# Varying a minibinder against the ACB domain of human ACBD4

The target was the ACB domain of human acyl-CoA-binding domain-containing protein 4.

Target sequence: CQKQFQAAVSVIQNLPKNGSYRPSYEEMLRFYSYYKQATMGPCLVPRPGFWDPIGRYKWDAWNSLGKMSREEAMSAYITEMKLVAQKVID

Starting minibinder, 93 residues: SGEFDKKADRMVRRLKRALQRMARRLLRIARRTGMPEEEAMRRMKGLAEKEALRRVKRFEKHVRTKAQLDRLQRKASAAMLKVILRFMDLLNQ

Co-folded model of the target and the binder:
């Protein structure tokens, strides 16, 4: 699970700009939230101000995971990558 | 909900239009100069932050309650997000 998670993170972080696969903003938020939960745990930082809308959406996505465990977040990240990759192939 | 929301919506529409003009200008510069994507996004976010803070601060004279302030900030934040995401999409074309 941890090795699969690290591999999945590397794939997403190194996606080519001009490649055929490019996650939507919503998909990237889900990847971000699972990544933060897996590496830092539940969200304990304050919500950004209104002038940082991207930061707010990222915070909201991470905070929404509540008490999701590290292992659950790693599994969710991997599952999300597989689902998005299957949409691209299909 | 009445008069305050009408004024807030007008301000937010004007903010959005101003940000759209700034985004189009920045996009032209970025394409002409080969500006790295990260730099273009940094500049777009900075422009949007400055403009939104300026307009919201000027509008605060109409704010009487916490609920009004929250609605104003939410409306402004949503408009900013739409412009920034559209800018990001266009950078990647």
């Amino acid at each position: 699970c941890q090795k699969q998670f690290q591999a999945a993170v590397s794939v997403i972080q190194n996606l080519p700009k001009n490649g055929s696969y490019r996650p939507s903003y919503e998909e990237m938020l889900r990847f971000y939230s699972y990544y933060k939960q897996a590496t830092m745990g539940p969200c304990l930082v304050p919500r950004p101000g209104f002038w940082d809308p991207i930061g707010r959406y990222k915070w909201d996505a991470w905070n929404s995971l509540g008490k999701m465990s590290r292992e659950e977040a790693m599994s969710a990240y991997i599952t999300e990558m597989k689902l998005v990759a299957q949409k691209v192939i299909d | 909900s009445g008069e305050f929301d009408k004024k807030a919506d007008r301000m937010v529409r004007r903010l959005k239009r101003a940000l759209q003009r700034m985004a189009r200008r920045l996009l032209r510069i970025a394409r002409r100069t080969g500006m790295p994507e990260e730099e273009a996004m940094r500049r777009m976010k900075g422009l949007a932050e400055k403009e939104a803070l300026r307009r919201v601060k000027r509008f605060e004279k109409h704010v009487r309650t916490k609920a009004q302030l929250d609605r104003l900030q939410r409306k402004a934040s949503a408009a900013m997000l739409k412009v920034i995401l559209r800018f990001m999409d266009l950078l990647n074309q």

The binder's second and third helices gathered around the target's loop residues Phe50 and Trp51. The third helix continued across target Pro53, Ile54, Tyr57 and Tyr25, while binder Glu37 formed a salt bridge with target Lys17. All structures and effects on binding described here were computed, not measured.

## 1. G46A/E49A/L81F

In the binder's second helix, Gly46 had no steady partner and Glu49 lay against target Trp51. In the third, Leu81 covered target Pro53, Ile54 and Tyr57. With these substitutions, the predicted hold on the target tightened, and the mutant became the parent for subsequent changes.

Ala49 still met target Trp51, and Phe81 additionally reached target Tyr25. Removing a charge beside the tryptophan may have helped, but no substitution was tested alone.

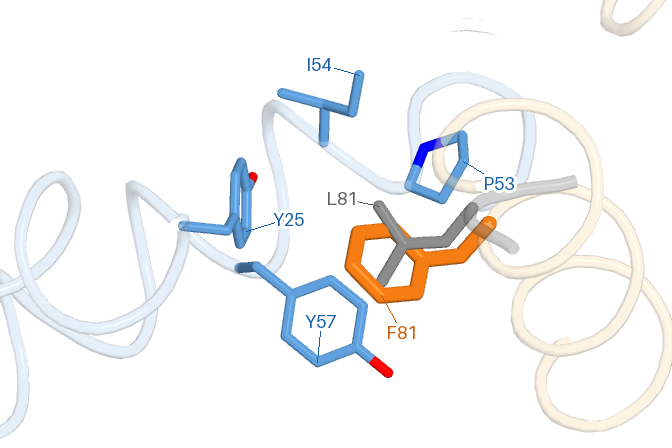
L81F with target Tyr25, Pro53, Ile54 and Tyr57, showing the old side chain in gray, the new in orange and target residues in blue. Each close-up shows one of several predicted models, with close polar atoms joined by dashes; only those that persist from model to model count as bonds in the text.

## 2. A49V/L53Y

Binder Ala49 touched target Trp51, and Leu53, a helical turn away, touched both Phe50 and Trp51. Predicted binding went down sharply, and the parent was kept. The mutant could not be placed reliably, perhaps because branched valine or bulky tyrosine crowded the target's rings.

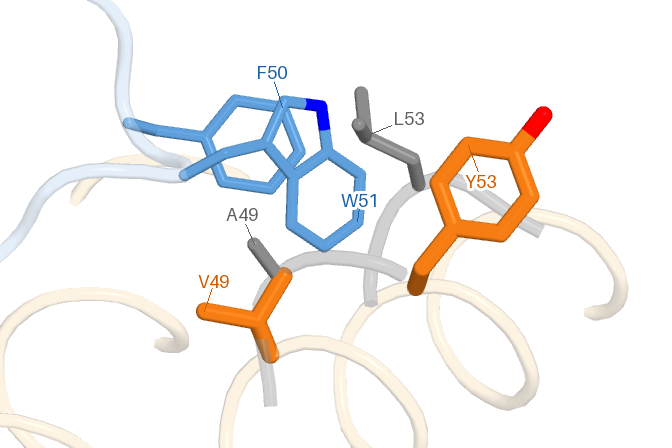
L53Y and A49V beside target Phe50 and Trp51.

## 3. L53K/S77V/N92Q

Binder Leu53 contacted target Phe50 and Trp51. In the third helix, Ser77 hydrogen-bonded to the Phe50 backbone, and Asn92 lacked a steady contact. This mutant gave a predicted affinity loss and was dropped.

The binder shifted: Lys53 kept only target Trp51, Val77 met target Phe50, Trp51 and Pro53, and Gln92 hydrogen-bonded to target Arg22. Losing the serine's hydrogen bond and some packing around Phe50 probably outweighed the additions.

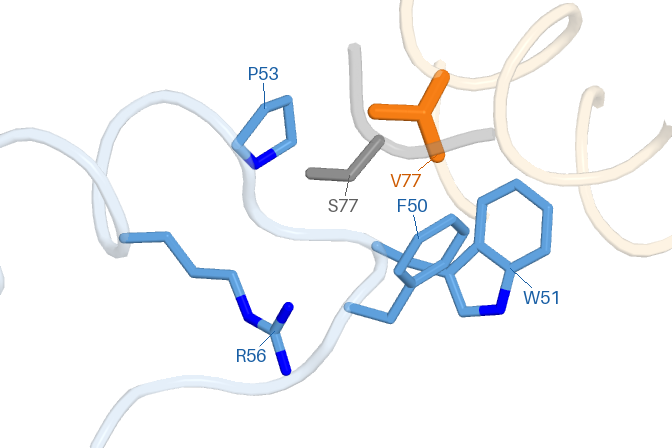
S77V with target Phe50, Trp51, Pro53 and Arg56.

## 4. S1G/L53K/A76V

The binder's terminal Ser1 had no steady contact, Leu53 touched both target loop rings, and Ala76 met target Phe50. Computed affinity turned out about unchanged, so the parent stayed.

Lys53 again kept only target Trp51, and Glu37 lost its bridge to target Lys17. Val76 remained against Phe50, where its extra bulk may have compensated for the missing leucine.

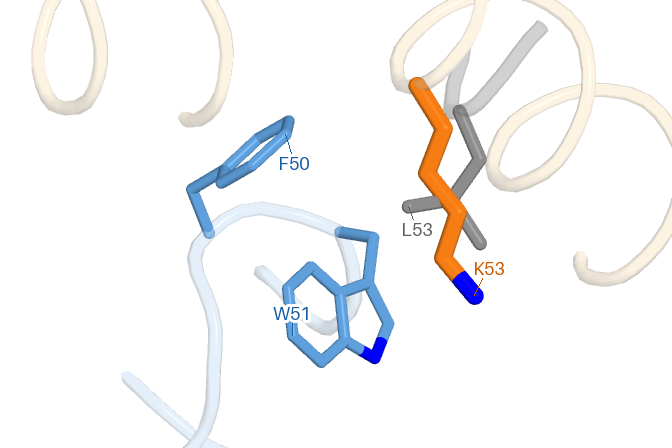
L53K beside target Phe50 and Trp51.

## 5. M11I/K45Q

Met11, in the binder's first helix, had no steady target contact, and Lys45, in the second, grazed target Ile54. With this pair, the modelled hold was essentially unchanged, and the parent remained. Ile11 found no partner and Gln45 only brushed target Asp52 and Ile54, so little seemed gained or lost.

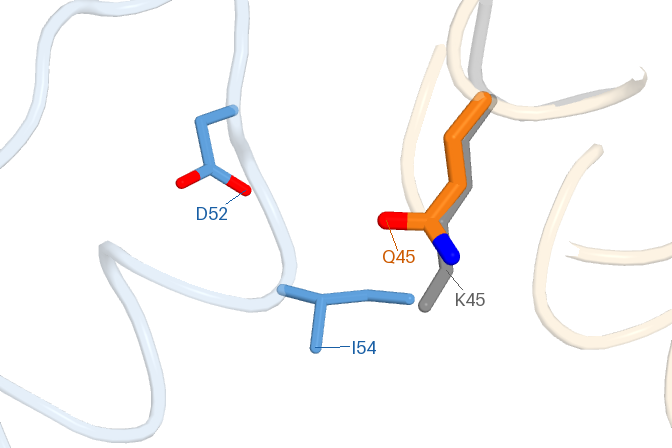
K45Q near target Asp52 and Ile54.

## 6. A49Y/A52L/S77V

Binder Ala49 rested on target Trp51, Ala52 skimmed target Phe50, and Ser77 bonded to that residue's backbone. Predicted binding fell steeply, and the mutant was discarded. No dependable binding arrangement emerged. Enlarging both alanines while removing the serine hydroxyl plausibly spoiled the fit around the loop.

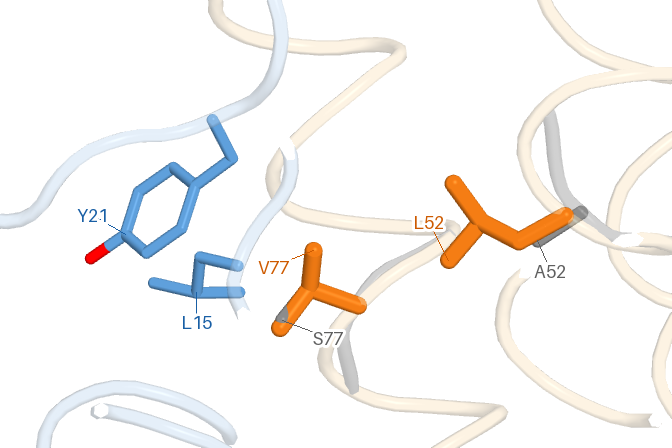
S77V and A52L with target Leu15 and Tyr21, the old binder superimposed on the new pose.

## 7. E37Y/A49F/S77M

Binder Glu37 paired with target Lys17, while Ala49 and Ser77 met target Trp51 and Phe50, respectively. The mutant showed a large predicted affinity loss and was set aside. Its placement was uncertain, but the substitutions removed a charge and the serine hydroxyl and added bulk, any of which could have hurt.

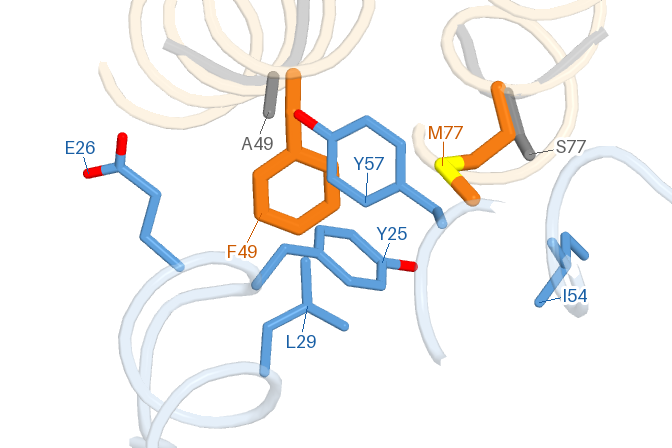
A49F and S77M with target Tyr25, Glu26, Leu29, Ile54 and Tyr57, the old binder superimposed on the new pose.

## 8. Q20R/L53K/T65S

Binder Gln20, in the first helix, and Thr65, in a loop, lacked steady contacts, whereas Leu53 spanned target Phe50 and Trp51. Expected affinity turned out lower, leaving the parent in place.

Arg20 and Ser65 stayed unengaged, and binder Lys53, Val56 and Ala76 all lay against Trp51 without Phe50. This suggested that leucine helped keep both rings seated.

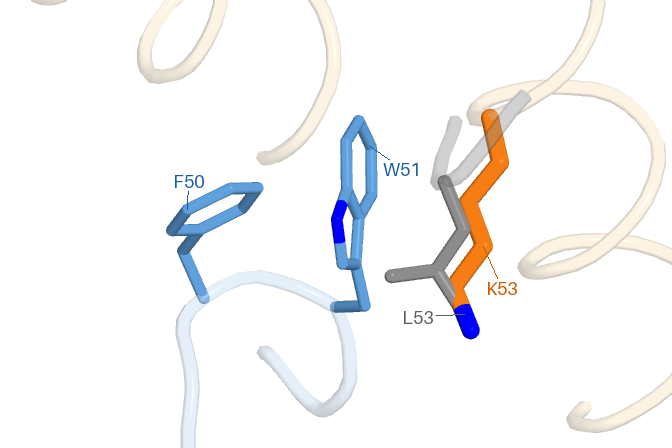
L53K with target Phe50 and Trp51.

## 9. K45R/F81L

Binder Lys45 lightly touched target Ile54, and Phe81 covered target Tyr25, Pro53, Ile54 and Tyr57. With K45R/F81L, the predicted hold tightened, and this mutant became the parent.

Arg45 formed a salt bridge with target Asp52 and leaned on Ile54. The restored Leu81 gave up Tyr25, which binder Met88 picked up, while binder Glu37 and Asn92 engaged target Arg22. The new polar contacts may have contributed, though neither substitution could be credited separately.

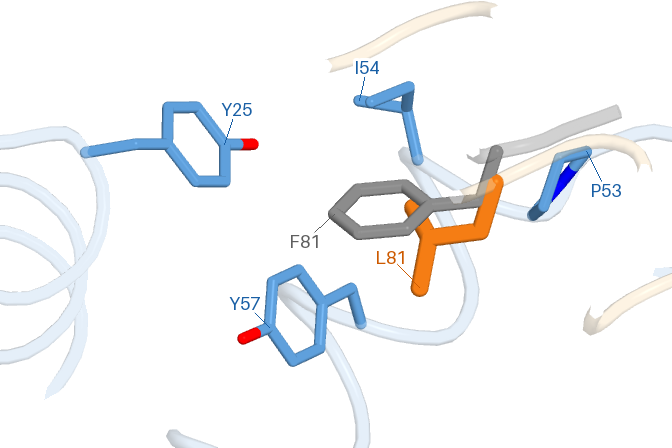
F81L among target Tyr25, Pro53, Ile54 and Tyr57.

## 10. R45Q/L53K/L81F

Binder Arg45 bridged to target Asp52, Leu53 met both loop rings, and Leu81 covered target Pro53, Ile54 and Tyr57. Modelled binding went down, and the parent was retained.

Phe81 regained target Tyr25, but Gln45 made no salt bridge, and binder positions 53, 56 and 76 all left target Phe50. The recurring loss of Phe50 packing made Lys53 a likely contributor.

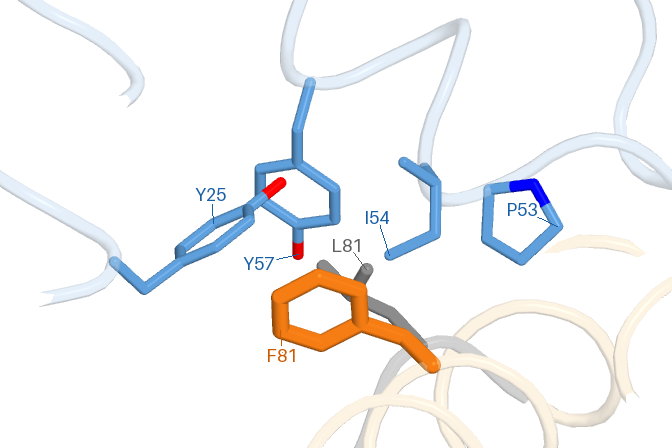
L81F among target Tyr25, Pro53, Ile54 and Tyr57.

## 11. E37W

Glu37, in the binder's second helix, formed a salt bridge with target Arg22. E37W brought a predicted affinity loss and was not kept.

Trp37 found no steady partner, and Met88 left target Tyr25, although binder Glu38 paired with target Lys17. An acid appeared to suit this basic patch better than an aromatic ring.

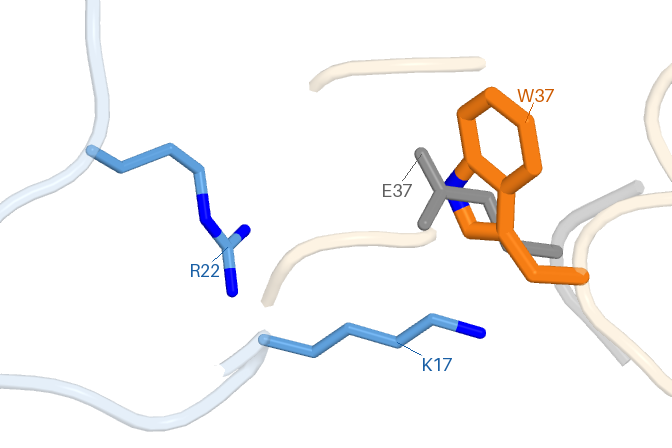
E37W near target Lys17 and Arg22.

## 12. Q20R/R45Q/A52G

Binder Gln20 had no steady contact, Arg45 engaged target Asp52 and Ile54, and Ala52 grazed target Phe50. Predicted affinity turned out about the same, and the parent stood.

Gln45 kept the Ile54 contact without the salt bridge, and Gly52 still grazed Phe50. Binder Leu85 gained target Tyr57, while Ala76 left Phe50 and Asn92 lost its hydrogen bond to target Arg22. The Asp52 bridge thus seemed dispensable, at least in this combination.

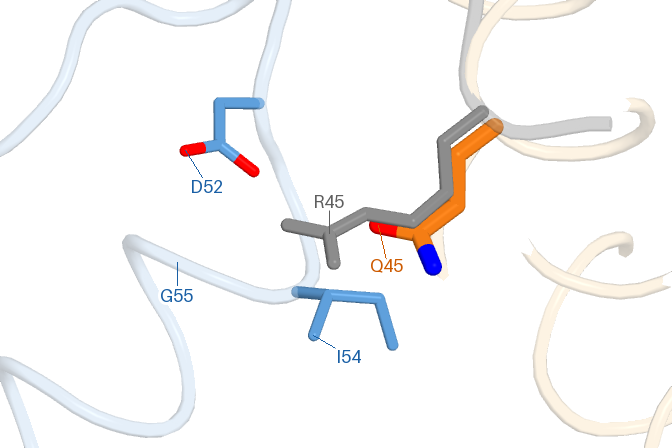
R45Q with target Asp52, Ile54 and Gly55.

## 13. A49W/L81V/N92D

Binder Ala49 touched target Trp51, Leu81 lay across target Pro53, Ile54 and Tyr57, and Asn92 hydrogen-bonded to target Arg22. With these changes, the computed hold loosened greatly, and the mutant was dropped.

No convincing complex was predicted, as with every branched or aromatic residue tried at binder position 49. Crowding there was a plausible cause, although other substitutions were always present.

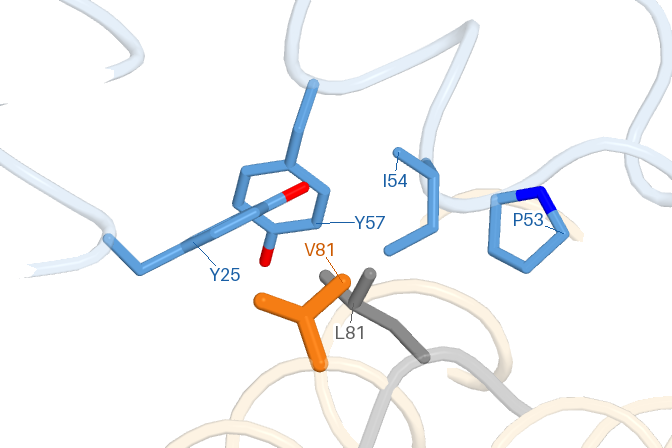
L81V with target Tyr25, Pro53, Ile54 and Tyr57.

## 14. S77G/N92A

Binder Ser77 and Asn92 hydrogen-bonded to the target's Phe50 backbone and Arg22, respectively. Expected binding went down, so the parent was kept.

Both smaller residues made only glancing contacts, and Glu37 lost its bridge to Arg22. The missing polar bonds probably mattered, and flexible glycine may also have destabilized the helix.

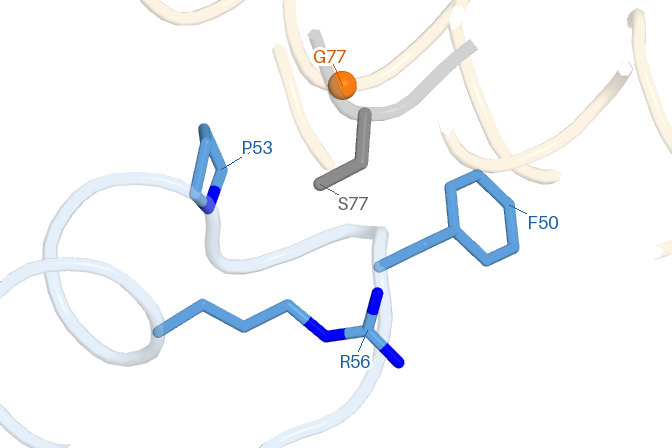
S77G near target Phe50, Pro53 and Arg56.

## 15. R74D

Arg74, in the binder's third helix, had no steady target contact. R74D gave a predicted affinity gain and became the parent.

Asp74 formed salt bridges with target Arg47 and Arg56, although Ala76 slipped off target Phe50. Reversing the charge likely replaced repulsion from these arginines with attraction, illustrating why a position without contacts can still matter.

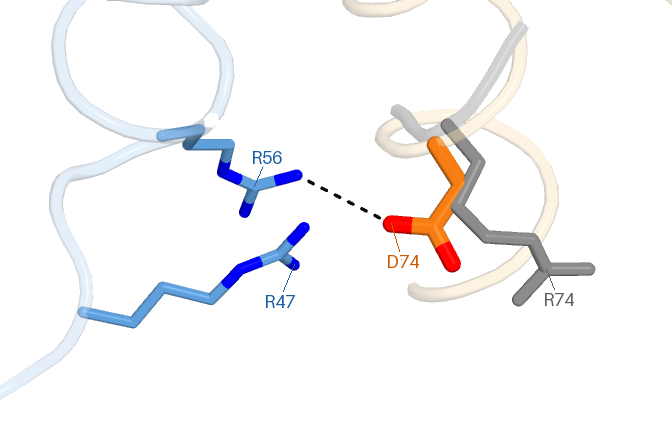
R74D with target Arg47 and Arg56.

## 16. M88Q

Met88, late in the binder's third helix, rested against target Tyr25. Modelled affinity following M88Q turned out lower, and methionine was retained.

Gln88 scarcely reached the ring, Ala49 left target Trp51, and binder Glu37 and Asn92 switched from target Arg22 to Lys17. A polar amide probably suited the tyrosine less well than a nonpolar thioether did.

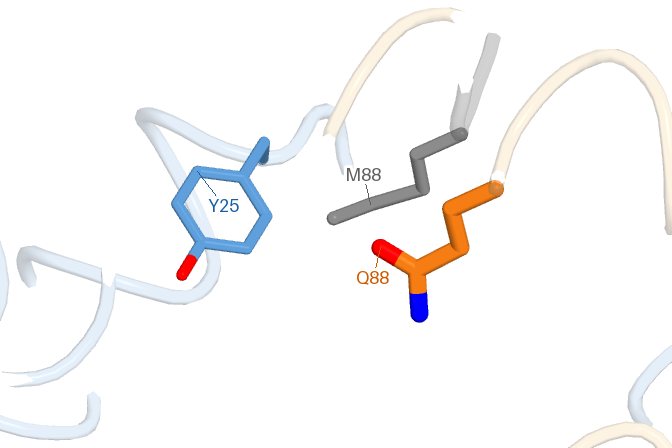
M88Q beside target Tyr25.

## 17. A52W

Ala52, in the binder's second helix, only brushed target Phe50. With A52W, the predicted hold loosened markedly, and the parent stayed.

Trp52 settled against Phe50, but binder Leu53 lost both loop rings and Ala49 lost target Trp51. Despite new contacts elsewhere, the large side chain seemed to wedge its neighbors away from the loop.

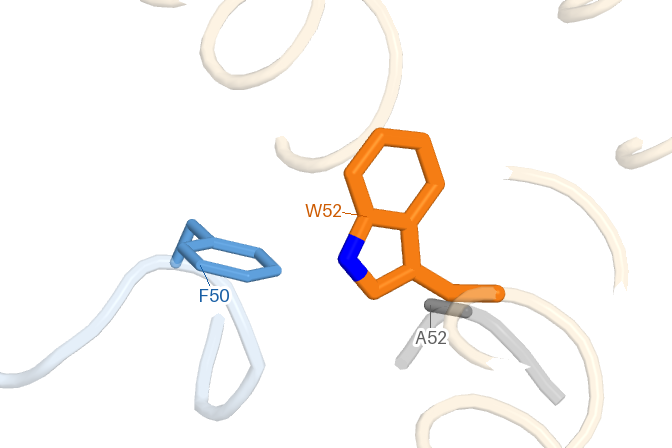
A52W beside target Phe50.

## 18. M80V

Met80, in the binder's third helix, contacted target Trp51 and Pro53. M80V produced a large predicted affinity loss and was not carried forward.

Val80 reached only Pro53. Binder Ala76 regained target Phe50, but Leu81 left target Ile54, and the bridges to target Arg22 and Arg56 broke. Valine was probably too short to fill this central site.

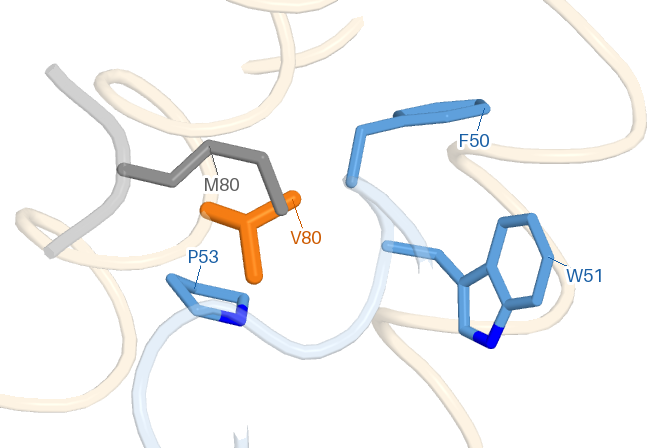
M80V with target Phe50, Trp51 and Pro53.

## The resulting design and what the target wants

The best design was mutant 15, carrying K45R/G46A/E49A/R74D relative to the start. Its predicted binding was far better than the starting design's, with moderate confidence in the interface.

Final sequence: SGEFDKKADRMVRRLKRALQRMARRLLRIARRTGMPEEEAMRRMRALAAKEALRRVKRFEKHVRTKAQLDRLQDKASAAMLKVILRFMDLLNQ

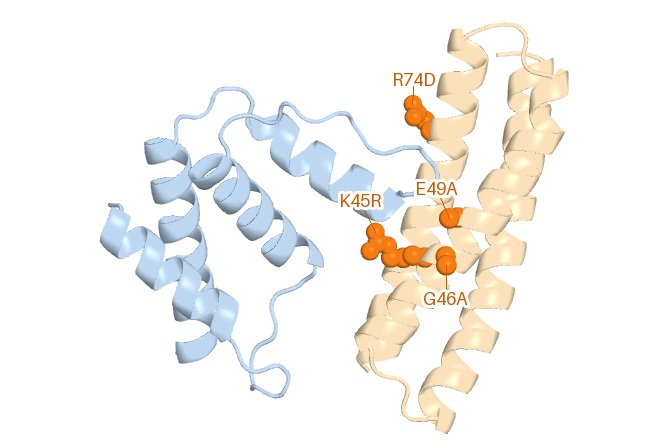
The final complex, with the target pale blue, the binder pale orange and side chains differing from the start as orange spheres.

The predictions favored a nonpolar cradle around target Phe50, Trp51 and Pro53, built from binder Leu53, Val56 and the long Met80, with Ser77 bonding to the loop backbone. Binder Leu81, Ile84, Leu85 and Met88 extended that surface over target Ile54, Tyr57 and Tyr25. At the edges, they favored acids at binder positions 37 and 74, facing target arginines. Binder Arg45 and Asn92 added polar contacts of less certain individual value.

The predictions also favored keeping binder positions 49 and 52 small. They disfavored tryptophan at 37 or 52, valine at 80 and glutamine at 88. On the weaker evidence of combined substitutions, they argued against branched or aromatic residues at 49, replacing Ser77 and, in most settings, lysine at 53.